The target was the surface antigen from Povalibacter.

Target sequence: MNTRVLLSALAMSTVLLSSGASAAGLGFLKNSPLYYFTQADMKLMNEAARAVLDAPEPHGQREWKNPKTGYSGKVESLGNFRSADGETCRKLKLWNQAKGIESESVFPVCKTEKGDWQLASGKELTKV

Starting nanobody, numbered sequentially along the chain: EVQLVESGGGLVQAGGSLRLSCAASGSIFDSVLMRWYRQAPGKQRELVASILLFDLTSYVDSVKGRFTISRDNAENTLYLQMNSLKPEDTAVYYCWDKKYKDPDKSYWGQGTQVTVSS

Here is the predicted structure of the unmutated complex.
């Protein structure tokens, strides 16, 4: 049995999750757990994301679960980053599941002087 | 099926402010991406601002720091606050919505005119 074939299969699983909010990213909706999310699921996910963004910890995380739907997810900050303009930034990793489907997306975000987080797709970010 | 109706446009002097509203006929809770576009006479429609999941926003460079996109899910309304307006901001402004439960469709409003005099 050729062991190289098994390693190739493992490498395929990470390609689908690299695009967050780009124009190409909207295609992910057809195979996304978000397709099944109710208003309550969306609220739980959004609250977890805000909690991670607002926390001082550079590697904060939050899990959420809706007991009515059985859907769940996890939000994780991948550390603090700095943009070329000196902005404080983070990369949010979201994992979600519904109906036996799961997805993972990464959202680069930077904090404005007013304290709001903005999407930073396309910016060069340097780990701090 | 969603209908979007923009309002709040008008005539304003340079340096002034306007707040645009986009009222949706149904819930916007499941809107994965909402946007404002604008189209000046003789030009292509261009993206102005986007609001994504978790209220993450983005803006075209020409409006950064002057325009603010926001949404109110309780009122099913998208907003564009426009400050420090310039004659170059003169255009018809359009609301746009993409729902995650209807991934093959997007929805457009009919537009509202913004005119900035020098």
């Amino acid at each position: 049995m050729n062991t190289r074939v098994l390693l190739s299969a493992l490498a395929m699983s990470t390609v689908l999750l690299s695009s967050g909010a780009s124009a190409a990213g909207l295609g992910f909706l057809k195979n996304s757990p978000l397709y099944y999310f109710t208003q309550a699921d969306m609220k739980l996910m959004n609250e977890a994301a805000r909690a991670v963004l607002d926390a001082p910890e550079p590697h904060g995380q939050r899990e959420w679960k809706n007991p009515k739907t059985g859907y769940s997810g996890k939000v994780e900050s991948l550390g603090n980053f700095r943009s070329a303009d000196g902005e404080t930034c983070r990369k949010l990793k979201l994992w979600n599941q519904a109906k036996g489907i799961e997805s993972e997306s990464v959202f680069p975000v930077c904090k404005t002087e007013k304290g709001d987080w903005q999407l930073a797709s396309g910016k060069e970010l340097t780990k701090v | 099926e969603v209908q979007l109706v923009e309002s709040g446009g008008g005539l304003v002097q340079a340096g002034g402010s306007l707040r645009l509203s986009c009222a949706a006929s149904g819930s916007i809770f499941d809107s994965v991406l909402m946007r404002w576009y604008r189209q000046a006479p003789g030009k292509q429609r261009e993206l102005v601002a986007s609001i994504l999941l978790f209220d993450l926003t983005s803006y075209v460079d020409s409006v950064k720091g002057r325009f603010t996109i926001s949404r109110d899910n309780a009122e099913n309304t998208l907003y564009l606050q426009m400050n420090s307006l310039k004659p170059e901001d003169t255009a018809v402004y359009y609301c746009w919505d993409k729902k995650y439960k209807d991934p093959d469709k997007s929805y457009w409003g009919q537009g509202t005119q913004v005119t900035v005099s020098s």

All structures and binding outcomes described here were computed, and none was measured.

## Step 1: Lys101His

Binder Lys101, in CDR3, was hydrogen-bonded to the backbone of target Phe37. With histidine in its place, the design scored level with the starting sequence, which remained the reference. His101 kept the bond, suggesting that this loop backbone accepted more than one kind of donor.

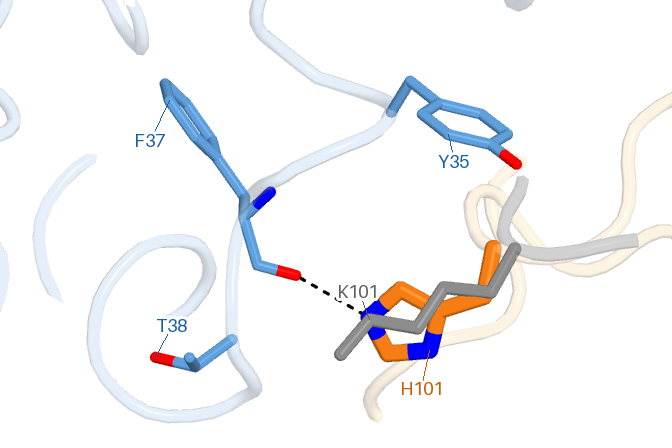
Lys101His beside target Tyr35, Phe37 and Thr38, with the old side chain gray, the new one orange and target residues blue. In every panel, a dashed line is a polar contact in that particular model; only those that persist from model to model count as bonds in the text.

## Step 2: Lys98Val + Tyr100Arg

In CDR3, Lys98 only grazed target Leu26, while Tyr100 lay against target Leu34, Tyr35 and Met42 and bonded to the Phe37 backbone. The double mutant ranked higher and became the reference.

Val98 packed against target Ala23 and Leu26, a nonpolar patch plausibly better suited to valine than to a charged residue. Arg100 bonded to the target backbone at both Leu34 and Phe37 while still resting on Leu34 and Met42. The pose shifted: binder Arg35 and Tyr37 gained backbone partners in target Val15 and Gly20, respectively, and binder Lys101 lost its bond. Neither mutation could be credited alone.

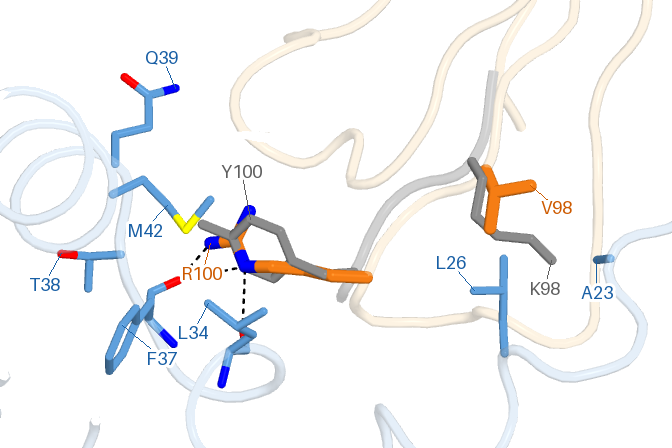
Lys98Val + Tyr100Arg with target Ala23, Leu26, Leu34, Phe37 and Met42.

## Step 3: Leu52Lys

Leu52, in the binder's CDR2, sat against target Met12, Leu16 and Phe107. The lysine variant scored far below the reference and was discarded. It could not be placed reliably on the target, probably because a charge among these hydrophobic side chains was costly.

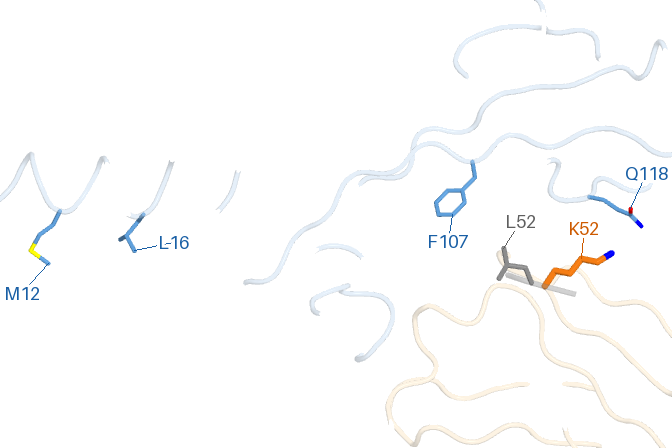
Leu52Lys near target Met12, Leu16 and Phe107.

## Step 4: Lys101Arg

In the reference, binder Lys101 now leaned on target Tyr35. Arginine left the ranking essentially unchanged and was not retained. Arg101 kept that packing and added hydrogen bonds to the target backbone at Tyr35 and Phe37, while binder Leu52 lost touch with target Met12. As with histidine, the position appeared tolerant, and extra bonds brought no predicted advantage.

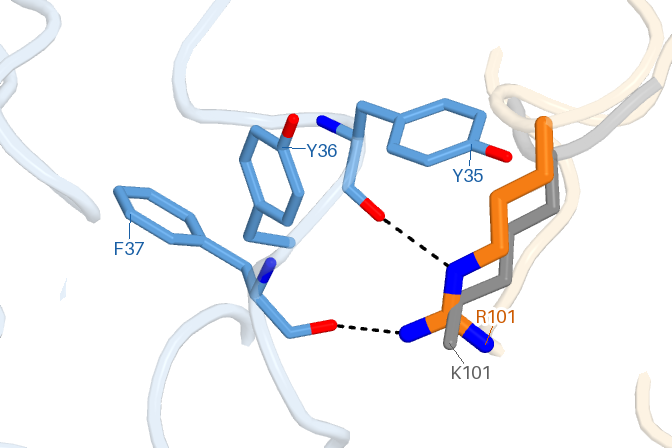
Lys101Arg beside target Tyr35, Tyr36 and Phe37.

## Step 5: Leu52Pro + Pro103Ile

Binder Leu52 contacted target Met12, Leu16 and Phe107, and Pro103 in CDR3 covered target Leu26, Leu29 and Lys30. This pair came out behind in the prediction and was dropped.

Pro52 left the hydrophobic cluster and only brushed target Leu119. Ile103 kept target Leu29 and Lys30 but exchanged Leu26 for Gly27. The pose moved, breaking the bonds from binder Arg35 and Tyr37 to target Val15 and Gly20. Lost leucine packing was a likely cause, although moving a proline could also have reshaped either loop.

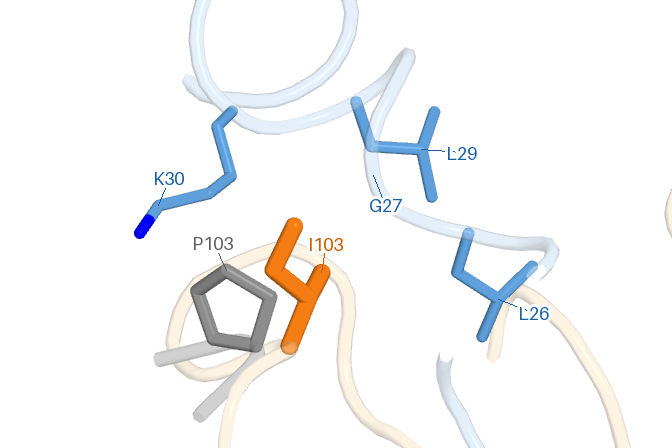
Pro103Ile against target Leu26, Gly27, Leu29 and Lys30.

## Step 6: Phe29Leu + Leu52Tyr

Phe29, in CDR1, rested on target Gln39, and Leu52 occupied the target's Met12, Leu16 and Phe107 cluster. The variant ranked far lower, leaving the reference in place. No dependable pose emerged. Tyrosine may have been too bulky or polar for the cluster, but its effect was not separated from that of Phe29Leu.

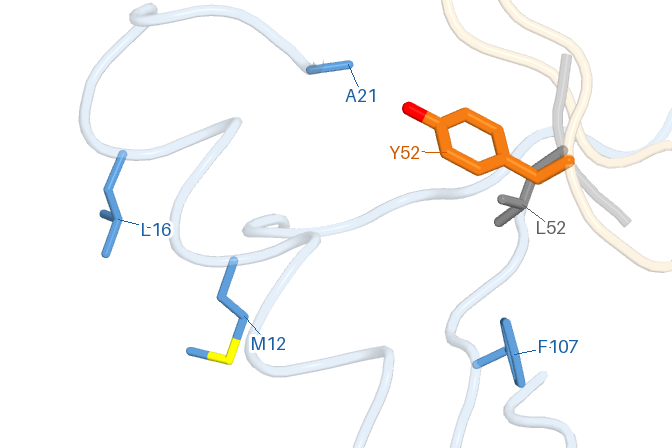
Leu52Tyr near target Met12, Leu16, Ala21 and Phe107.

## Step 7: Phe29Tyr + Leu56Asn

Binder Phe29 touched target Gln39, while Leu56 in CDR2 lay on the target strand residues Val109 and Trp117. Together the mutations scored far below the reference and were rejected. The binding mode was unresolved. An amide seemed a poor match for the nonpolar strand surface, though the hydroxyl added at position 29 might also have contributed.

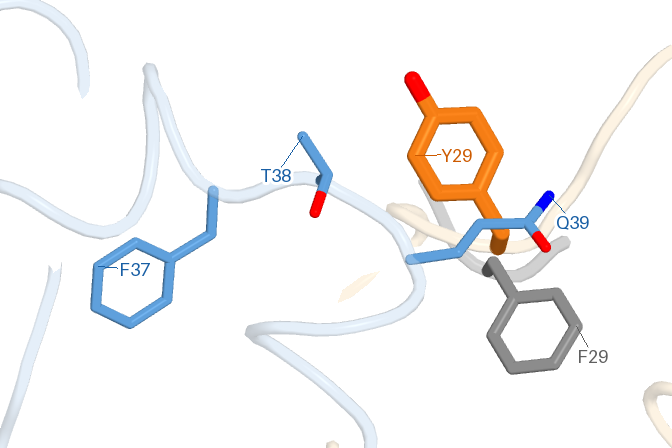
Phe29Tyr, laid onto the earlier design's pose, near target Phe37, Thr38 and Gln39.

## Step 8: Leu56Val + Lys105Trp

Binder Leu56 packed against target Val109 and Trp117, whereas Lys105 in CDR3 hardly reached target Ala23. The prediction put this variant far behind, and it was not kept. Its placement was again uncertain. Valine may have been too short to reach the strands, or tryptophan too large for the interface edge.

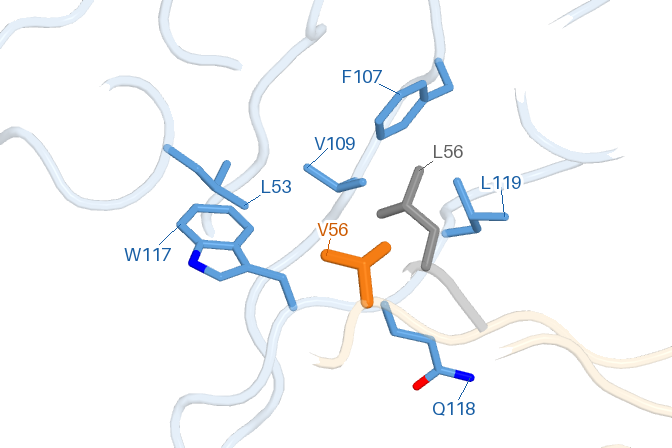
Leu56Val near target Phe107, Val109, Trp117 and Leu119.

## Step 9: Phe29Ser

Binder Phe29 had target Gln39 as its only steady partner. The serine variant scored above the reference and replaced it.

Ser29 still touched Gln39, so the aromatic ring was apparently unnecessary beside this polar helix residue. Elsewhere, binder Phe54 exchanged target Met45 for Leu92, and binder Trp96 settled onto target Ala21. The smaller side chain may have let the nanobody seat itself better.

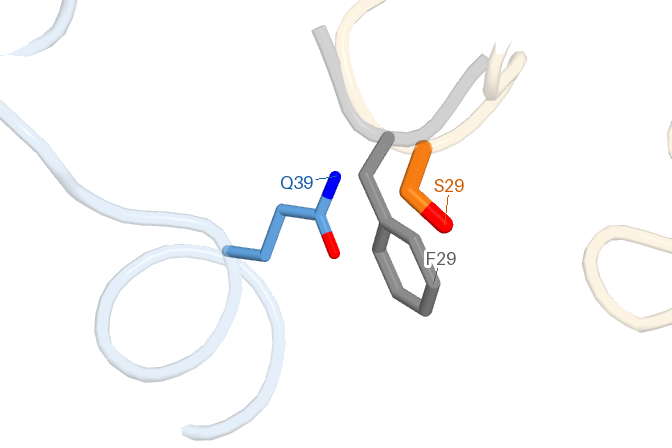
Phe29Ser beside target Gln39.

## Step 10: Phe54His + Asp104Tyr

Phe54, in CDR2, lay between the target's helix (Asn46, Ala49) and strands (Leu92, Leu94, Phe107), with its backbone bonded to Asn46. Asp104, in CDR3, formed a salt bridge with target Lys30. Replacing both sent the design far lower in the ranking, and the reference stood. The model found no trustworthy pose. Histidine brought polarity to a largely hydrophobic pocket and tyrosine removed the charge pairing; either could have been responsible.

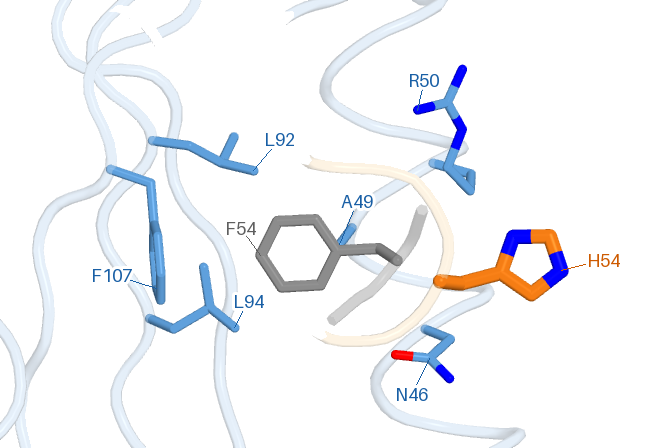
Phe54His, laid onto the earlier design's pose, among target Asn46, Ala49, Leu92, Leu94 and Phe107.

## Step 11: Leu52Asn

Binder Leu52 now contacted target Leu16 and Phe107. Asparagine scored far below the reference and was set aside.

Asn52 made only a glancing contact with target Leu119. Binder Arg35 lost its bonds to the target backbone at Val15, Ser18 and Gly20, although binder Leu53 and Phe54 gained helix contacts. Since asparagine is close to leucine in size, this single mutation pointed to a need for hydrophobicity, consistent with the lysine result.

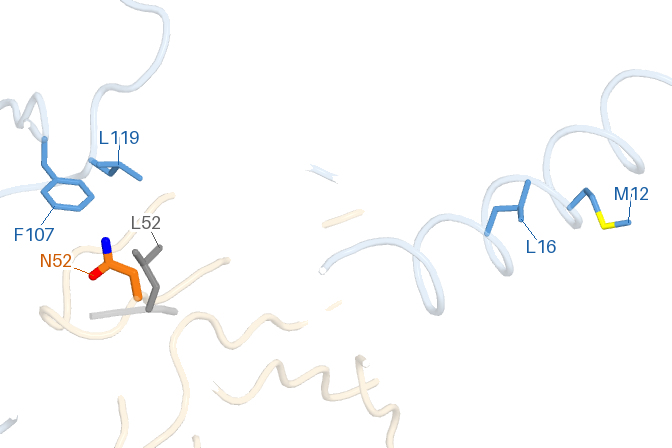
Leu52Asn near target Leu16, Phe107 and Leu119.

## Step 12: Thr57Met + Arg100Lys

Thr57, in CDR2, paired backbone to backbone with target Leu119. Binder Arg100 bonded to the target backbone at Leu34 and Phe37 and packed on Leu34 and Met42. The combination came out far behind in the prediction and was not adopted.

Met57 preserved the backbone pairing. Lys100 kept both bonds and added one to the target Tyr35 backbone, but no longer packed on Leu34 or Met42. Arginine's flat guanidinium group may have covered that surface better, yet the contacts did not fully explain so large a decline.

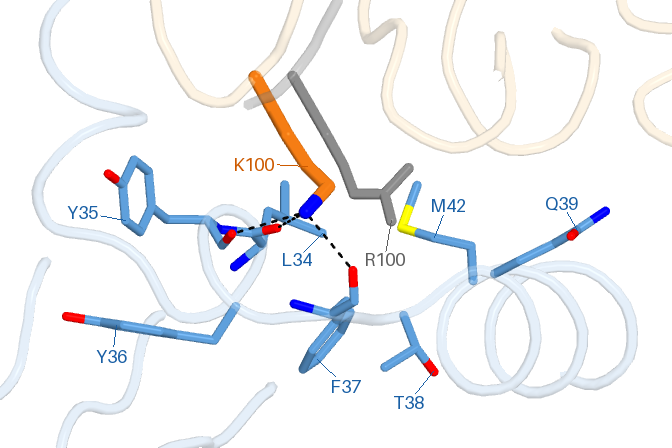
Arg100Lys with target Leu34, Tyr35, Phe37 and Met42.

## Step 13: Val98Tyr + Lys105Trp

Binder Val98 sat on target Ala23 and Leu26, with binder Lys105 at the fringe of Ala23. This variant ranked far lower and was abandoned. It yielded no credible pose. Two large aromatic side chains may have crowded the same region, and Lys105Trp had also been part of the unsuccessful pair in step 8.

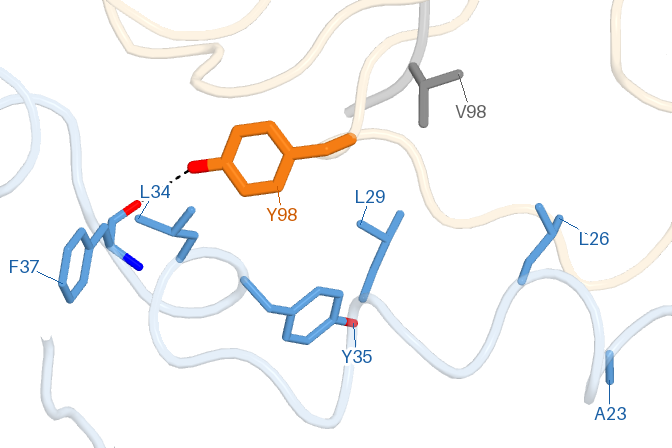
Val98Tyr near target Ala23, Leu26, Leu29 and Leu34.

## Step 14: Lys99Asp + Arg100Tyr

In CDR3, Lys99 had no lasting target contact, while Arg100 engaged target Leu34, Phe37 and Met42. The design scored far below the reference, and neither mutation was carried forward.

Asp99 also stayed clear of the target. Tyr100, the starting residue, retained Phe37 and Met42 but lost Leu34, and binder Arg35 lost its bonds to target Val15 and Ser18. This fitted a preference for arginine at position 100, although the neighboring charge reversal could have disturbed CDR3.

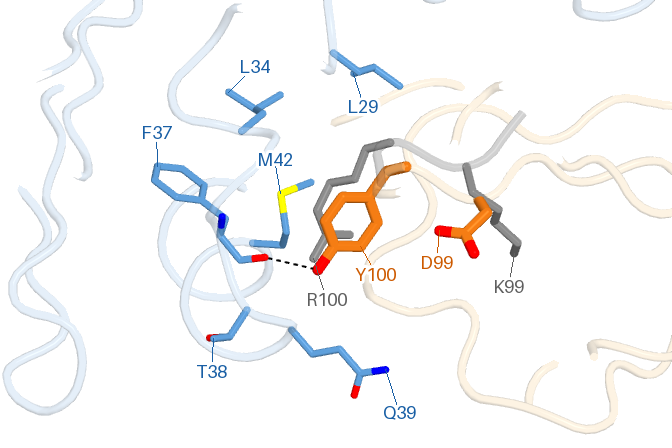
Lys99Asp + Arg100Tyr near target Leu34, Phe37, Gln39 and Met42.

## Step 15: Tyr59Asp + Lys105Asn

Tyr59, in CDR2, lay against target Gln118, and binder Lys105 scarcely touched target Ala23. The pair came out ahead in the prediction and became the reference.

Asp59 formed a hydrogen bond with Gln118, as did binder Thr57, while Asn105 remained peripheral. Polar partners plausibly suited the glutamine amide better than a ring did, but a contribution from removing the charge at position 105 could not be excluded.

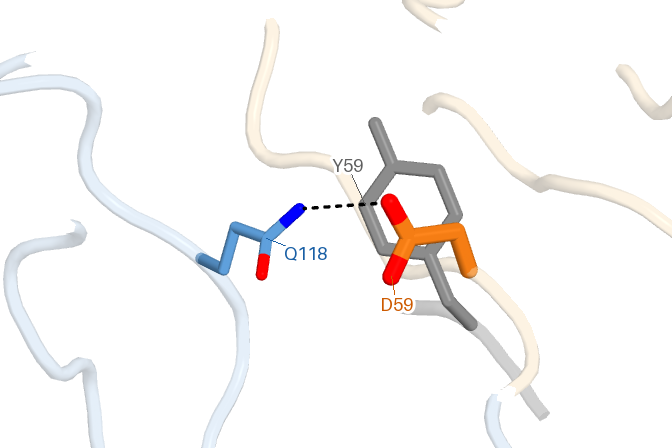
Tyr59Asp beside target Gln118.

## Step 16: Phe54Ile + Leu56Ile

Binder Phe54 filled the pocket lined by target Asn46, Ala49, Arg50, Leu92, Leu94 and Phe107. Binder Leu56 covered target Phe107, Val109 and Trp117. With isoleucine at both positions, the design ranked lower and was not retained.

Ile54 reached only Ala49 and Leu94 and lost its backbone bonds to Asn46 and Arg50. Ile56 exchanged Trp117 for target Leu119, and binder Thr57 lost its bond to target Gln118. Both replacements were hydrophobic, so size and shape probably mattered too.

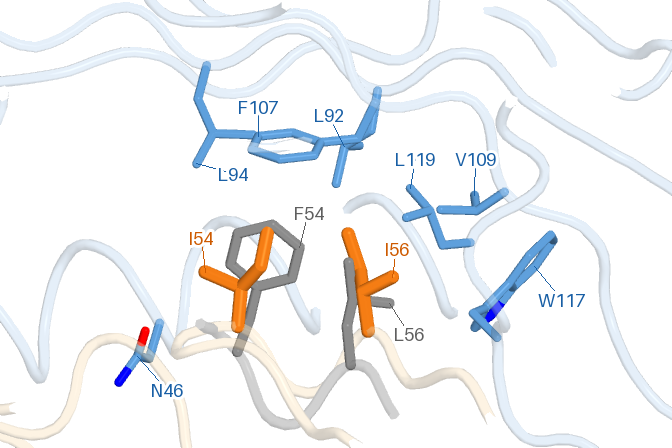
Phe54Ile + Leu56Ile among target Leu92, Leu94, Phe107, Val109 and Trp117.

## Step 17: Leu33Phe + Asn105Trp

Leu33, in CDR1, packed on target Leu16, and binder Asn105 lay just within reach of target Ala23. The result scored far below the reference, which was kept.

Phe33 extended to target Leu26, and Trp105 spread over target Leu29, Lys30 and Tyr35. However, binder Ser27 and Ser29 lost target Gln39, and binder Val98 lost target Ala23. The added bulk may have displaced existing contacts. Every variant with Trp105 had fared badly, though always alongside another mutation.

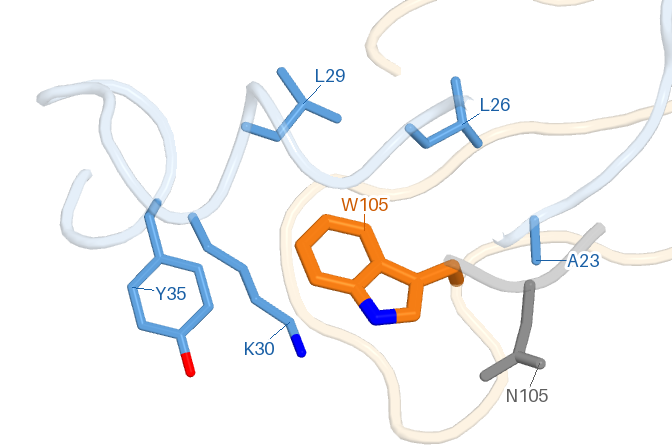
Asn105Trp with target Leu29, Lys30 and Tyr35.

## Step 18: Ser58Gly

Ser58, in CDR2, made only marginal contact with target Gln118. Glycine came out behind in the prediction and was not adopted. Gly58 had no steady partner, but so small a loss hardly explained the result. Added flexibility between binder Thr57 and Asp59 was a possible cause.

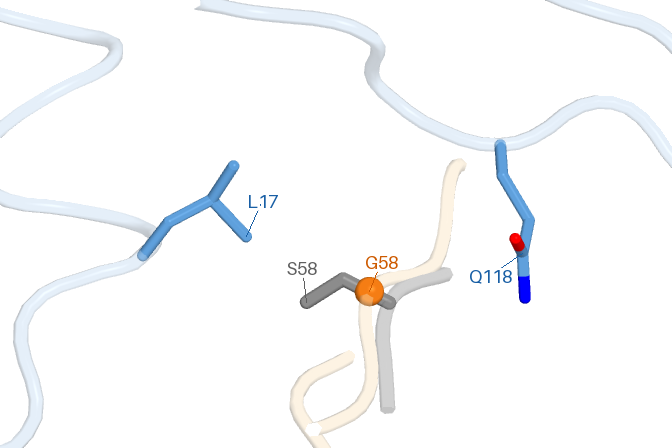
Ser58Gly near target Leu17 and Gln118.

## Final design and target preferences

The best design, from step 15, carried Phe29Ser + Tyr59Asp + Lys98Val + Tyr100Arg + Lys105Asn. It ranked far higher than the start and had a confidently predicted interface.

Final sequence: EVQLVESGGGLVQAGGSLRLSCAASGSISDSVLMRWYRQAPGKQRELVASILLFDLTSDVDSVKGRFTISRDNAENTLYLQMNSLKPEDTAVYYCWDVKRKDPDNSYWGQGTQVTVSS

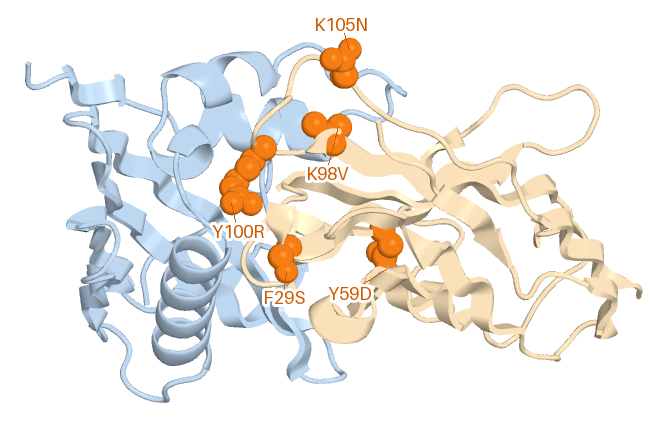
The final complex, with the target pale blue, the binder pale orange and side chains differing from the start as orange spheres.

The predictions favored a hydrophobic CDR2 core: Leu52 against target Leu16, Phe54 in the pocket between helix and strands, and Leu56 on target Phe107, Val109 and Trp117. In CDR3, they favored compact Val98 on target Ala23 and Leu26, together with Arg100, which combined packing with bonds to the target backbone. Binder Arg35 held the backbone around target Val15 to Gly20, Pro103 covered the helix at target Leu29, and Asp104 paired with target Lys30, although none of these was varied alone.

At the edges, the predictions preferred small polar residues: Ser29 beside target Gln39, and Thr57 and Asp59 at target Gln118. Binder position 101 tolerated lysine, histidine or arginine. The clearest features to avoid were charge or polarity at position 52 and glycine at 58. Evidence from paired mutations also argued against polar or beta-branched residues at 54 and 56, lysine or tyrosine at 100, and added aromatic bulk at 33, 98 or 105.